# A nanobody against the helices and loops of VapC

An arginine sits at the end of a helix on the bacterial ribonuclease VapC, beside a surface of alanines, leucines, a tryptophan and two aspartates. The starting nanobody is modelled against this site. All structures and outcomes here are computational, with a prediction rather than an experiment deciding each comparison.

Target sequence: MSEGFVADSSVGVAWAVPAQASAAADELLDRMAAGTPLVVPALWPFEVANSLLVLLRRKKLLAAERDRAIAALARLPLVVDDDGPRLALGTISELAAEHGLSVYDATYLELAVRRKLPLASRDEALRKAAQRCHVKLLL

Starting binder, numbered sequentially along its chain: QVQLAESGGGLVQPGGSLRLSCSASGGLLYSGVNGWYRQAPGKQRELVASILYFRRIVTNYADSVKGRFTISRDNVEKRVYLEMNNLKPEDTAVYYCNAGYFYKQYWGQGTQVTVSS

Here is the predicted structure of the unmutated complex.
């Protein structure tokens, strides 16, 4: 996996929130520590931040736990892809419509296809769309 | 603006030890050094040791340094250390610290480590 992987916000939550932890997500974190690039669209930090806020509002996360998760995620060695906005009203919108995805989810799929990278996600709809597009799933 | 400062390099005999230190300046309260890289003459820069901080501390080491080098972090002093023991001539290189902050990567200017008899 020296070439990298794409992950959506569900994986970021699994890394940063103990109640969401999984062995599969932890293995990816170990790969990032070993130098495997995590490639994300610019949208990713907004989605992760929102997921944490939702957990706080649903009383699934304490305020101190959220603060720690934000601090940890802010320090991730990310490779940010900036092409999403340029593609949002074209290729990404077409993928979203084709696969029944939100435009936000389709952004991750488009990135994985364009860069020929595997995708990590816990979202079933996105995972199924990735399979239809022959994108390798890491989780 | 983030500036990284490495220190602790020098000339040492084979089997010796050095402790590298990396600090960040410029008022960044939430950033830290993520790793140590090195570059020997005529070679590409390579990852030596990394440290990531989530539900647990995640560290990784290049195979060539496992058991001899230890990376650690001091959150109070905002420093990252590389303890290098049982140094070998092939460890001779310029060592760089690396830090991430708001999706930007920062590099120090490097510190020379020379292992020679």
């Amino acid at each position: 996996m020296s070439e990298g992987f794409v992950a959506d916000s569900s994986v970021g939550v699994a890394w940063a929130v103990p109640a969401q932890a999984s062995a599969a997500a932890d293995e990816l974190l170990d790969r990032m520590a070993a130098g495997t690039p995590l490639v994300v669209p610019a949208l990713w930090p907004f989605e992760v931040a929102n997921s944490l806020l939702v957990l706080l509002r649903r009383k699934k996360l304490l305020a101190a736990e959220r603060d720690r998760a934000i601090a940890a995620l802010a320090r991730l060695p990310l490779v940010v892809d900036d092409d999403g906005p340029r593609l949002a009203l074209g290729t990404i919108s077409e993928l979203a419509a084709e696969h029944g995805l939100s435009v936000y989810d389709a952004t991750y799929l488009e990135l994985a296809v364009r860069r020929k990278l595997p995708l990590a996600s816990r979202d079933e709809a996105l995972r199924k769309a990735a399979q239809r597009c022959h994108v390798k799933l890491l989780l | 603006q983030v500036q990284l400062a490495e220190s602790g390099g020098g000339l040492v005999q084979p089997g010796g030890s050095l402790r590298l230190s990396c600090s960040a300046s410029g008022g960044l309260l939430y950033s830290g050094v993520n790793g140590w890289y090195r570059q020997a003459p005529g070679k590409q820069r390579e990852l030596v040791a990394s440290i990531l901080y989530f539900r647990r501390i995640v560290t990784n080491y290049a195979d060539s340094v496992k058991g001899r080098f230890t990376i650690s972090r001091d959150n109070v002093e905002k420093r990252v250390y590389l303890e290098m023991n049982n140094l070998k001539p092939e460890d001779t290189a310029v060592y760089y610290c690396n830090a991430g902050y708001f999706y930007k990567q920062y590099w120090g200017q490097g510190t020379q480590v020379t292992v020679s008899s």

## CDR2 along the target helices

Step 1 combines Y30D in CDR1 with V58I in CDR2. Binder Tyr30 grazes target Arg75, while binder Val58 rests on target Leu29 and Asp30. With both replacements, the complex is predicted to form more readily, and this variant becomes the current lead.

The longer Ile58 also reaches target Ala33. Binder Asp30 still only grazes Arg75, but that arginine is no longer close to the like charge of binder Arg73. Either fuller packing or reduced repulsion could explain the gain.

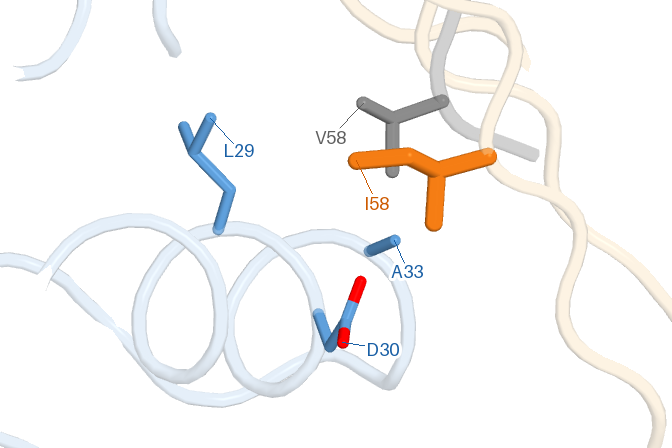
V58I, with the old side chain in gray, the new one in orange, and target Leu29, Asp30 and Ala33 in blue. The close-ups each come from a single predicted structure, whose polar contacts are dashed; only those that persist from model to model count as bonds in the text.

Step 2 tries R55F in CDR2, where Arg55 hydrogen-bonds to the backbone of target Trp15 and forms a salt bridge with target Asp26. The variant loses predicted affinity and is set aside.

Phe55 lies against target Ala16, Arg68 and Ala72, and binder Arg73 again approaches target Arg75. In this background, the new packing apparently fails to repay the loss of two polar interactions.

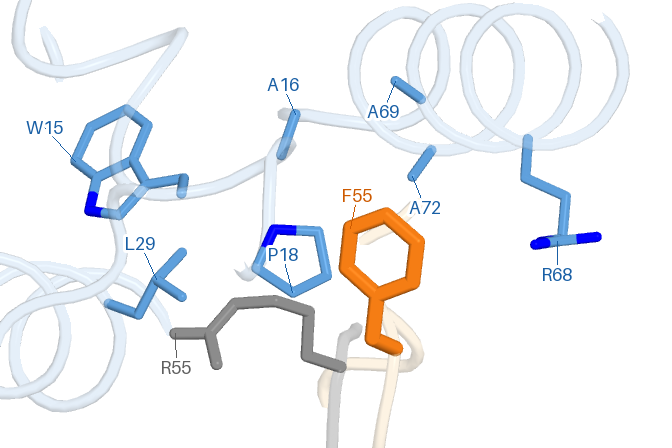
R55F among target Trp15, Ala16, Arg68 and Ala72.

## Around the Arg75 helix and the following loop

Step 3 makes Y101Q in CDR3, where Tyr101 leans on target Arg75. Against VapC, this form is predicted to perform worse than the current lead, so Tyr101 stays.

Gln101 only skims target residues 74 to 77, although binder Phe102 gains a backbone hydrogen bond with target Leu78. An aromatic ring probably offers the arginine a broader resting surface than glutamine does.

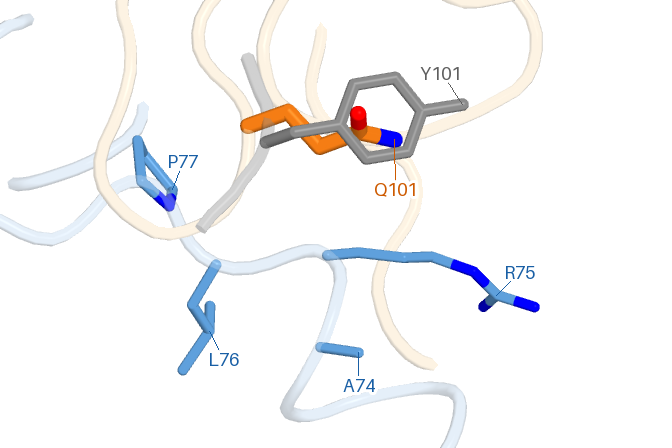
Y101Q beside target Ala74, Arg75, Leu76 and Pro77.

Step 4 pairs V33Y in CDR1 with R55F. Binder Val33 touches target Pro77, and Arg55 has its polar links to target Trp15 and Asp26. Modelled binding moves upward relative to the current lead, and both replacements carry forward.

Tyr33 spans target Ala33 and Pro77, while Phe55 makes the same contacts as in step 2. Since R55F alone is unfavorable, the gain points to the wider reach of Tyr33, either independently or in cooperation with Phe55.

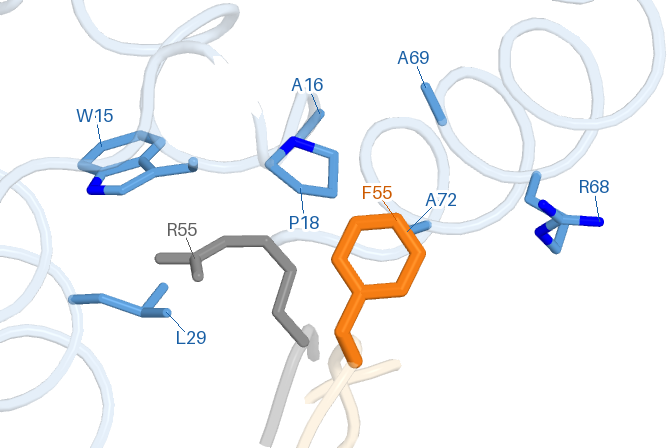
R55F, made together with V33Y, near target Trp15, Ala16, Arg68 and Ala72.

Step 5 introduces D30W and F54Y. Binder Asp30 now holds target Arg75 through a salt bridge and a backbone hydrogen bond. Phe54, in CDR2, nestles among target Trp15, Leu29, Ala72, Leu73 and Leu76. With these replacements, the complex is expected to form less readily, and neither is kept.

Trp30 finds no stable partner, and binder Gly32 loses its backbone bond to Arg75. Tyr54 hydrogen-bonds to the Trp15 backbone but leaves Leu73. Binder Phe102 gains backbone bonds with target Ala74, Leu76 and Leu78. The loosened hold on Arg75 may outweigh these additions, though the two replacements cannot be separated.

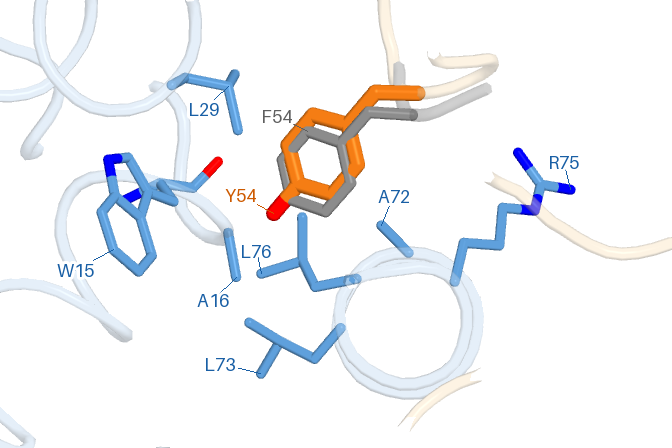
F54Y among target Trp15, Leu29, Ala72, Leu73 and Leu76.

Step 6 tests Q105L in CDR3, where Gln105 brushes target Val79. The variant roughly keeps its predicted affinity, and the current lead is unchanged.

Leu105 settles against Val79, while contact with target Leu78 passes from binder Phe102 to Tyr103. Extra nonpolar contact here seems to bring little net benefit.

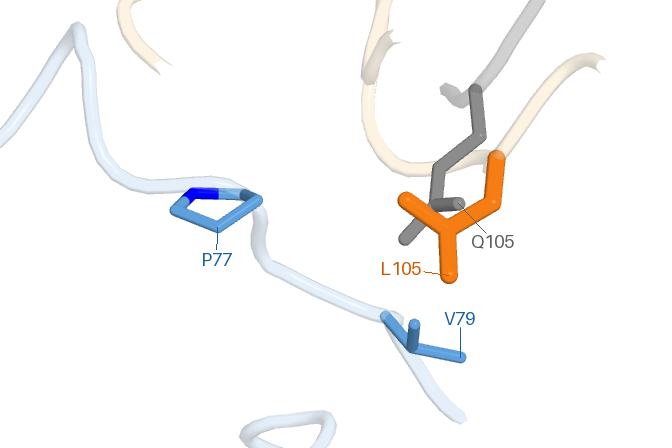
Q105L beside target Pro77 and Val79.

## CDR1 and CDR2 around the nonpolar patch

Step 7 combines S50Q and F54Y in CDR2. Ser50 hydrogen-bonds to the backbone of target Ala33, and Phe54 occupies the nonpolar patch around target Trp15 and Leu76. This form is predicted to perform far worse than the current lead and is dropped.

The binder adopts a different pose, with Gln50 grazing target Arg68 and Tyr54 on target Ile70, Ala71 and Ala74. Glutamine may be too long to reproduce the serine's bond, but Tyr54 may share responsibility.

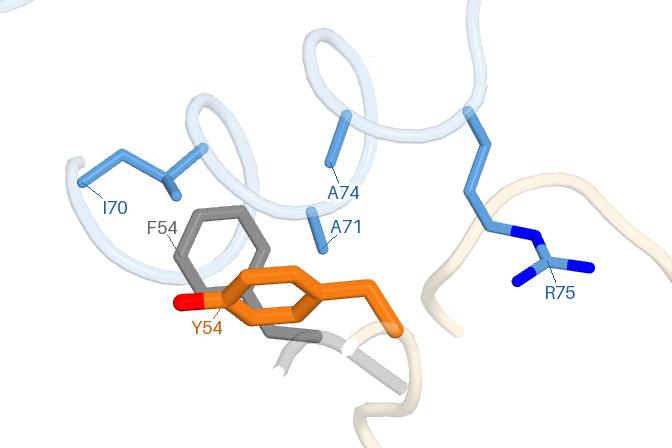
F54Y near target Ile70, Ala71 and Ala74, with the old binder overlaid on the new pose.

Step 8 makes G32E in CDR1, where Gly32 bonds backbone to backbone with target Arg75. Computed binding moves sharply downward, so the glycine stays.

No reliable pose emerges, leaving no new contacts to interpret. Plausibly, such a close backbone approach has no room for a glutamate, or needs a conformation that glycine adopts more easily.

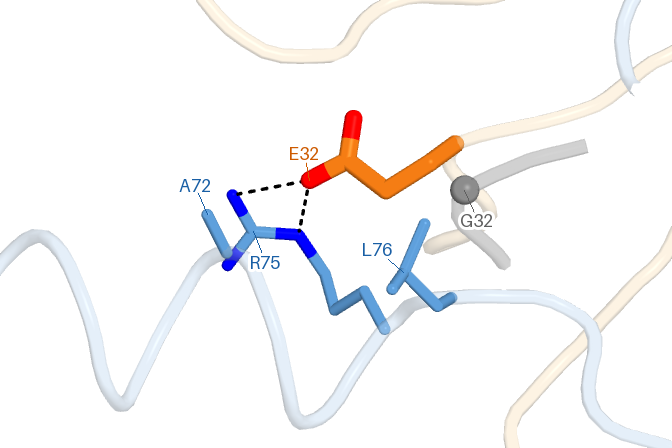
G32E with target Ala72, Arg75 and Leu76.

Step 9 tries F54V, replacing the ring that contacts target Trp15, Leu29, Ala72, Leu73 and Leu76. The complex is predicted to form more readily, and Val54 joins the current lead.

Valine retains only Ala72, but its neighbors adjust. Binder Phe55 leaves target Arg68 for Trp15 and Leu29, and binder Tyr53 gains a backbone hydrogen bond to target Arg75. A smaller residue at 54 appears to let the adjacent ring take over the patch and the loop seat better.

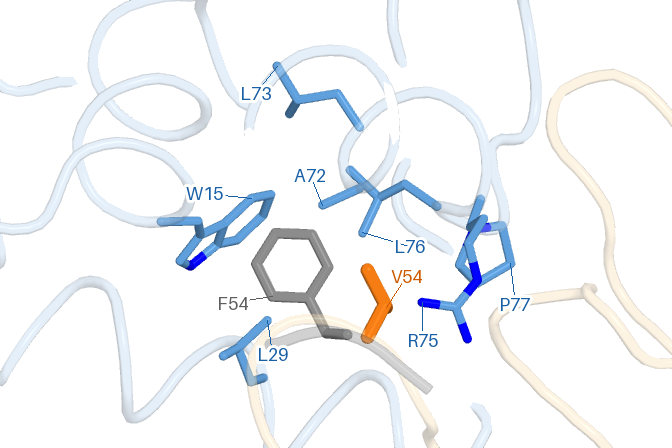
F54V among target Trp15, Leu29, Ala72, Arg75 and Leu76.

Step 10 makes R56V in CDR2. Arg56 forms a salt bridge with target Asp30 and hydrogen-bonds to the backbone of target Asp26. The variant suffers a large loss of predicted affinity and is discarded.

Val56 makes no lasting contact, the pose shifts, and binder Phe102 loses a backbone bond with target Leu76. The long, positive arginine probably anchors CDR2 to this acidic stretch in a way valine cannot.

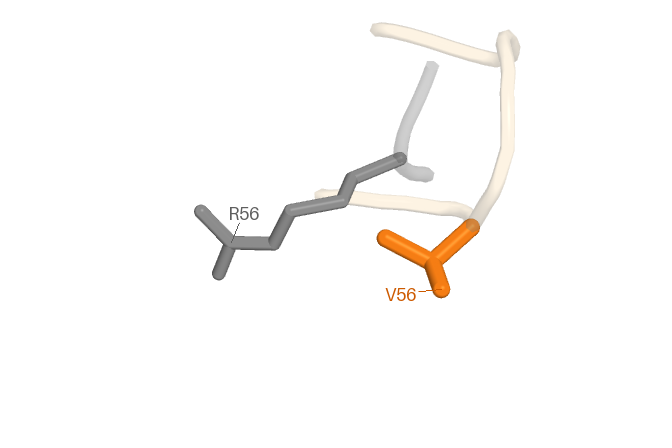
R56V, with the old binder overlaid on the new pose and no target residue near enough to draw.

Step 11 pairs S50Y with Y101D. Binder Ser50 bonds to the backbone of target Ala33, and Tyr101 now lightly touches target Ala74 and Leu76. In the prediction, this form performs worse than the current lead, which stands.

In a shifted pose, Tyr50 covers target Leu29, Asp30 and Ala33 and hydrogen-bonds to that aspartate, while Asp101 makes only glancing contact. Binder Tyr33 and Tyr37 gain contacts, but binder Asp30 and Gly32 lose their backbone bonds to target Arg75. Bulk at position 50 may lever CDR1 away, although Y101D could also contribute.

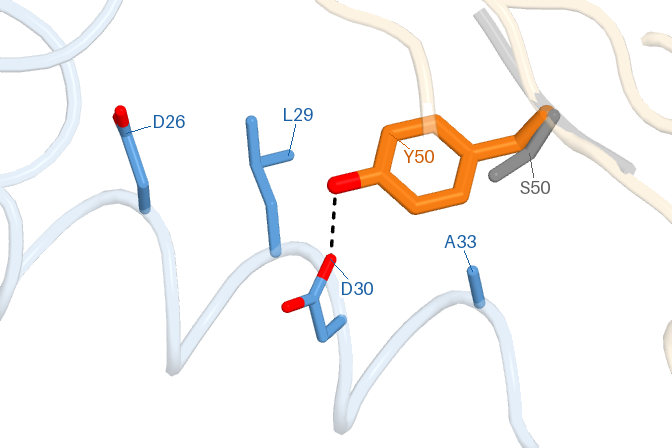
S50Y by target Asp26, Leu29, Asp30 and Ala33, with the old binder overlaid on the new pose.

## The loops facing Arg75 and Pro77

Step 12 tests Y53D in CDR2, where the Tyr53 backbone hydrogen-bonds to target Arg75. Modelled binding moves neither clearly up nor down, and Tyr53 is retained.

Asp53 preserves the bond, while another backbone bond to Arg75 passes from binder Asp30 to Ser31. The side chain likely matters little because position 53 works through its main chain.

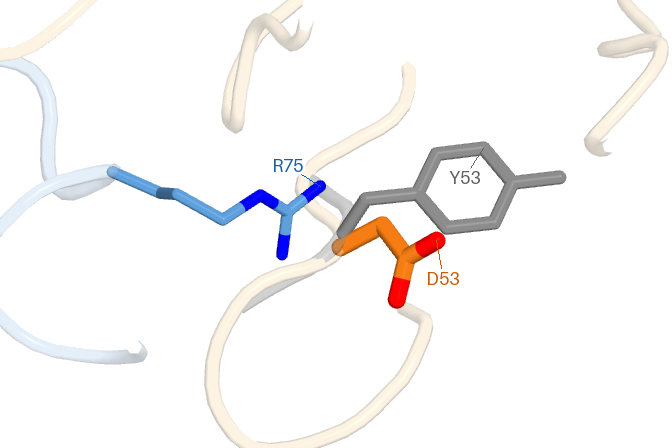
Y53D beside target Arg75.

Step 13 combines Y33W in CDR1 with L52F in CDR2. Binder Tyr33 covers target Ala33, Gly35 and Pro77, and Leu52 meets target Leu29 and Ala33. The complex is expected to form far less readily, so neither is adopted.

The pose shifts, leaving Trp33 on Pro77 alone and Phe52 on target Leu29 and Leu76. Binder positions 30, 32 and 53 all lose their backbone bonds to target Arg75. New contacts, including a salt bridge from binder Arg56 to target Asp26, do not compensate. Together, the larger rings may be too bulky for the original fit.

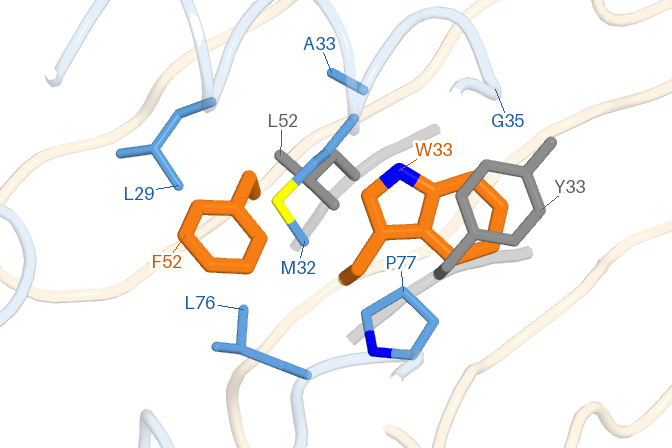
Y33W and L52F with target Leu29, Ala33, Gly35, Leu76 and Pro77.

Step 14 introduces L52R and F102L. Leu52 rests on target Leu29 and Ala33. Phe102, in CDR3, contacts target Pro45, Ala74 and Leu78, and shares backbone bonds with target Leu76 and Leu78. The variant loses a great deal of predicted affinity and is dropped.

Its pose is too uncertain for contacts to explain the result. A charge in a nonpolar seam and the loss of the ring are both plausible causes.

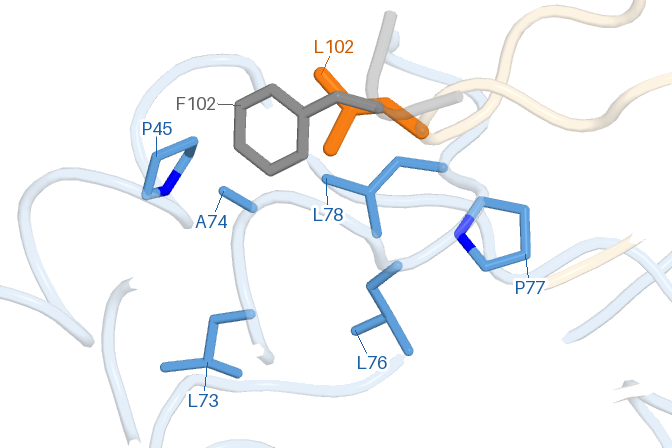
F102L near target Pro45, Ala74, Leu76 and Leu78, with the variant overlaid on the earlier pose.

Step 15 makes S31A in CDR1, where Ser31 just brushes target Arg75. This form is predicted to perform better than the current lead and replaces it.

Ala31 also only brushes Arg75, while binder Tyr101 now rests against that arginine. Alanine may subtly adjust the loop, but its own contacts do not explain the gain.

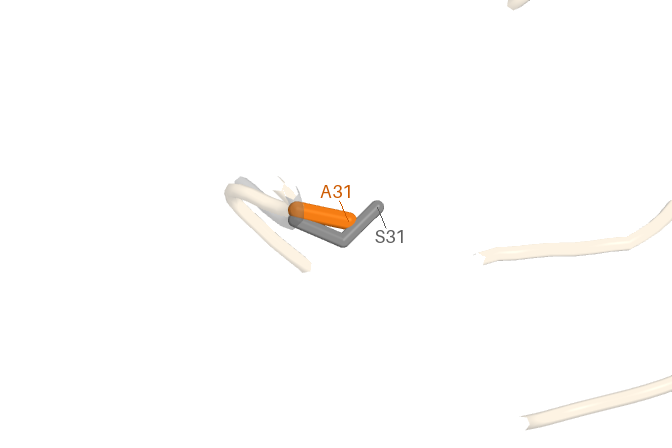
S31A, with no target residue near enough to draw.

## The whole interface

The best design carries Y30D, S31A, V33Y, F54V, R55F and V58I. Its interface is confidently modelled, and its predicted binding is far better than that of the starting binder.

Final sequence: QVQLAESGGGLVQPGGSLRLSCSASGGLLDAGYNGWYRQAPGKQRELVASILYVFRIITNYADSVKGRFTISRDNVEKRVYLEMNNLKPEDTAVYYCNAGYFYKQYWGQGTQVTVSS

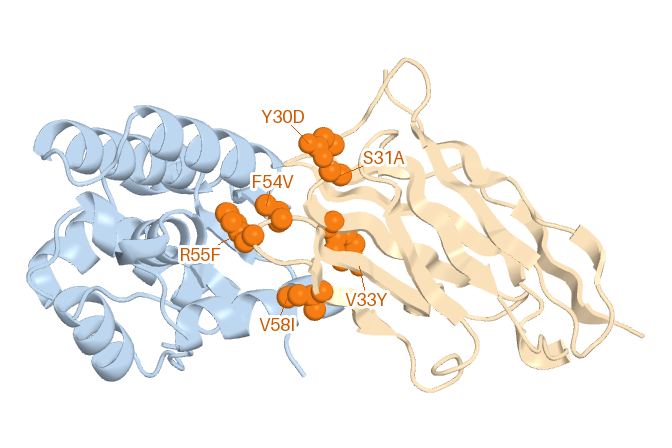
The final complex, with the target in pale blue, the binder in pale orange and side chains that differ from the start as orange spheres.

The predictions favor a binder that surrounds target Arg75 with an aspartate at position 30, a ring at 101, and backbone bonds from position 30, Gly32 and position 53. Along the target helix from Asp26 to Ala34, they favor an arginine at binder position 56, a small hydrogen-bonding serine at 50, and aliphatic side chains at 52 and 58.

For the nonpolar surfaces, the preferred arrangement puts binder Phe55 on the target's Trp15 patch, with a compact valine beside it at 54. Binder Tyr33 spans target Ala33 and Pro77, and binder Phe102 lies along the target's Leu76 to Leu78 loop. Binder positions 53 and 105 tolerate the replacements tried.

The predictions argue against G32E, R56V and Y101Q. Less certainly, since the evidence comes from paired replacements, they also disfavor tryptophan at binder positions 30 or 33, larger residues at 50 or 52, tyrosine at 54, aspartate at 101 and leucine at 102. Added contacts tend not to help when they cost the backbone bonds to target Arg75.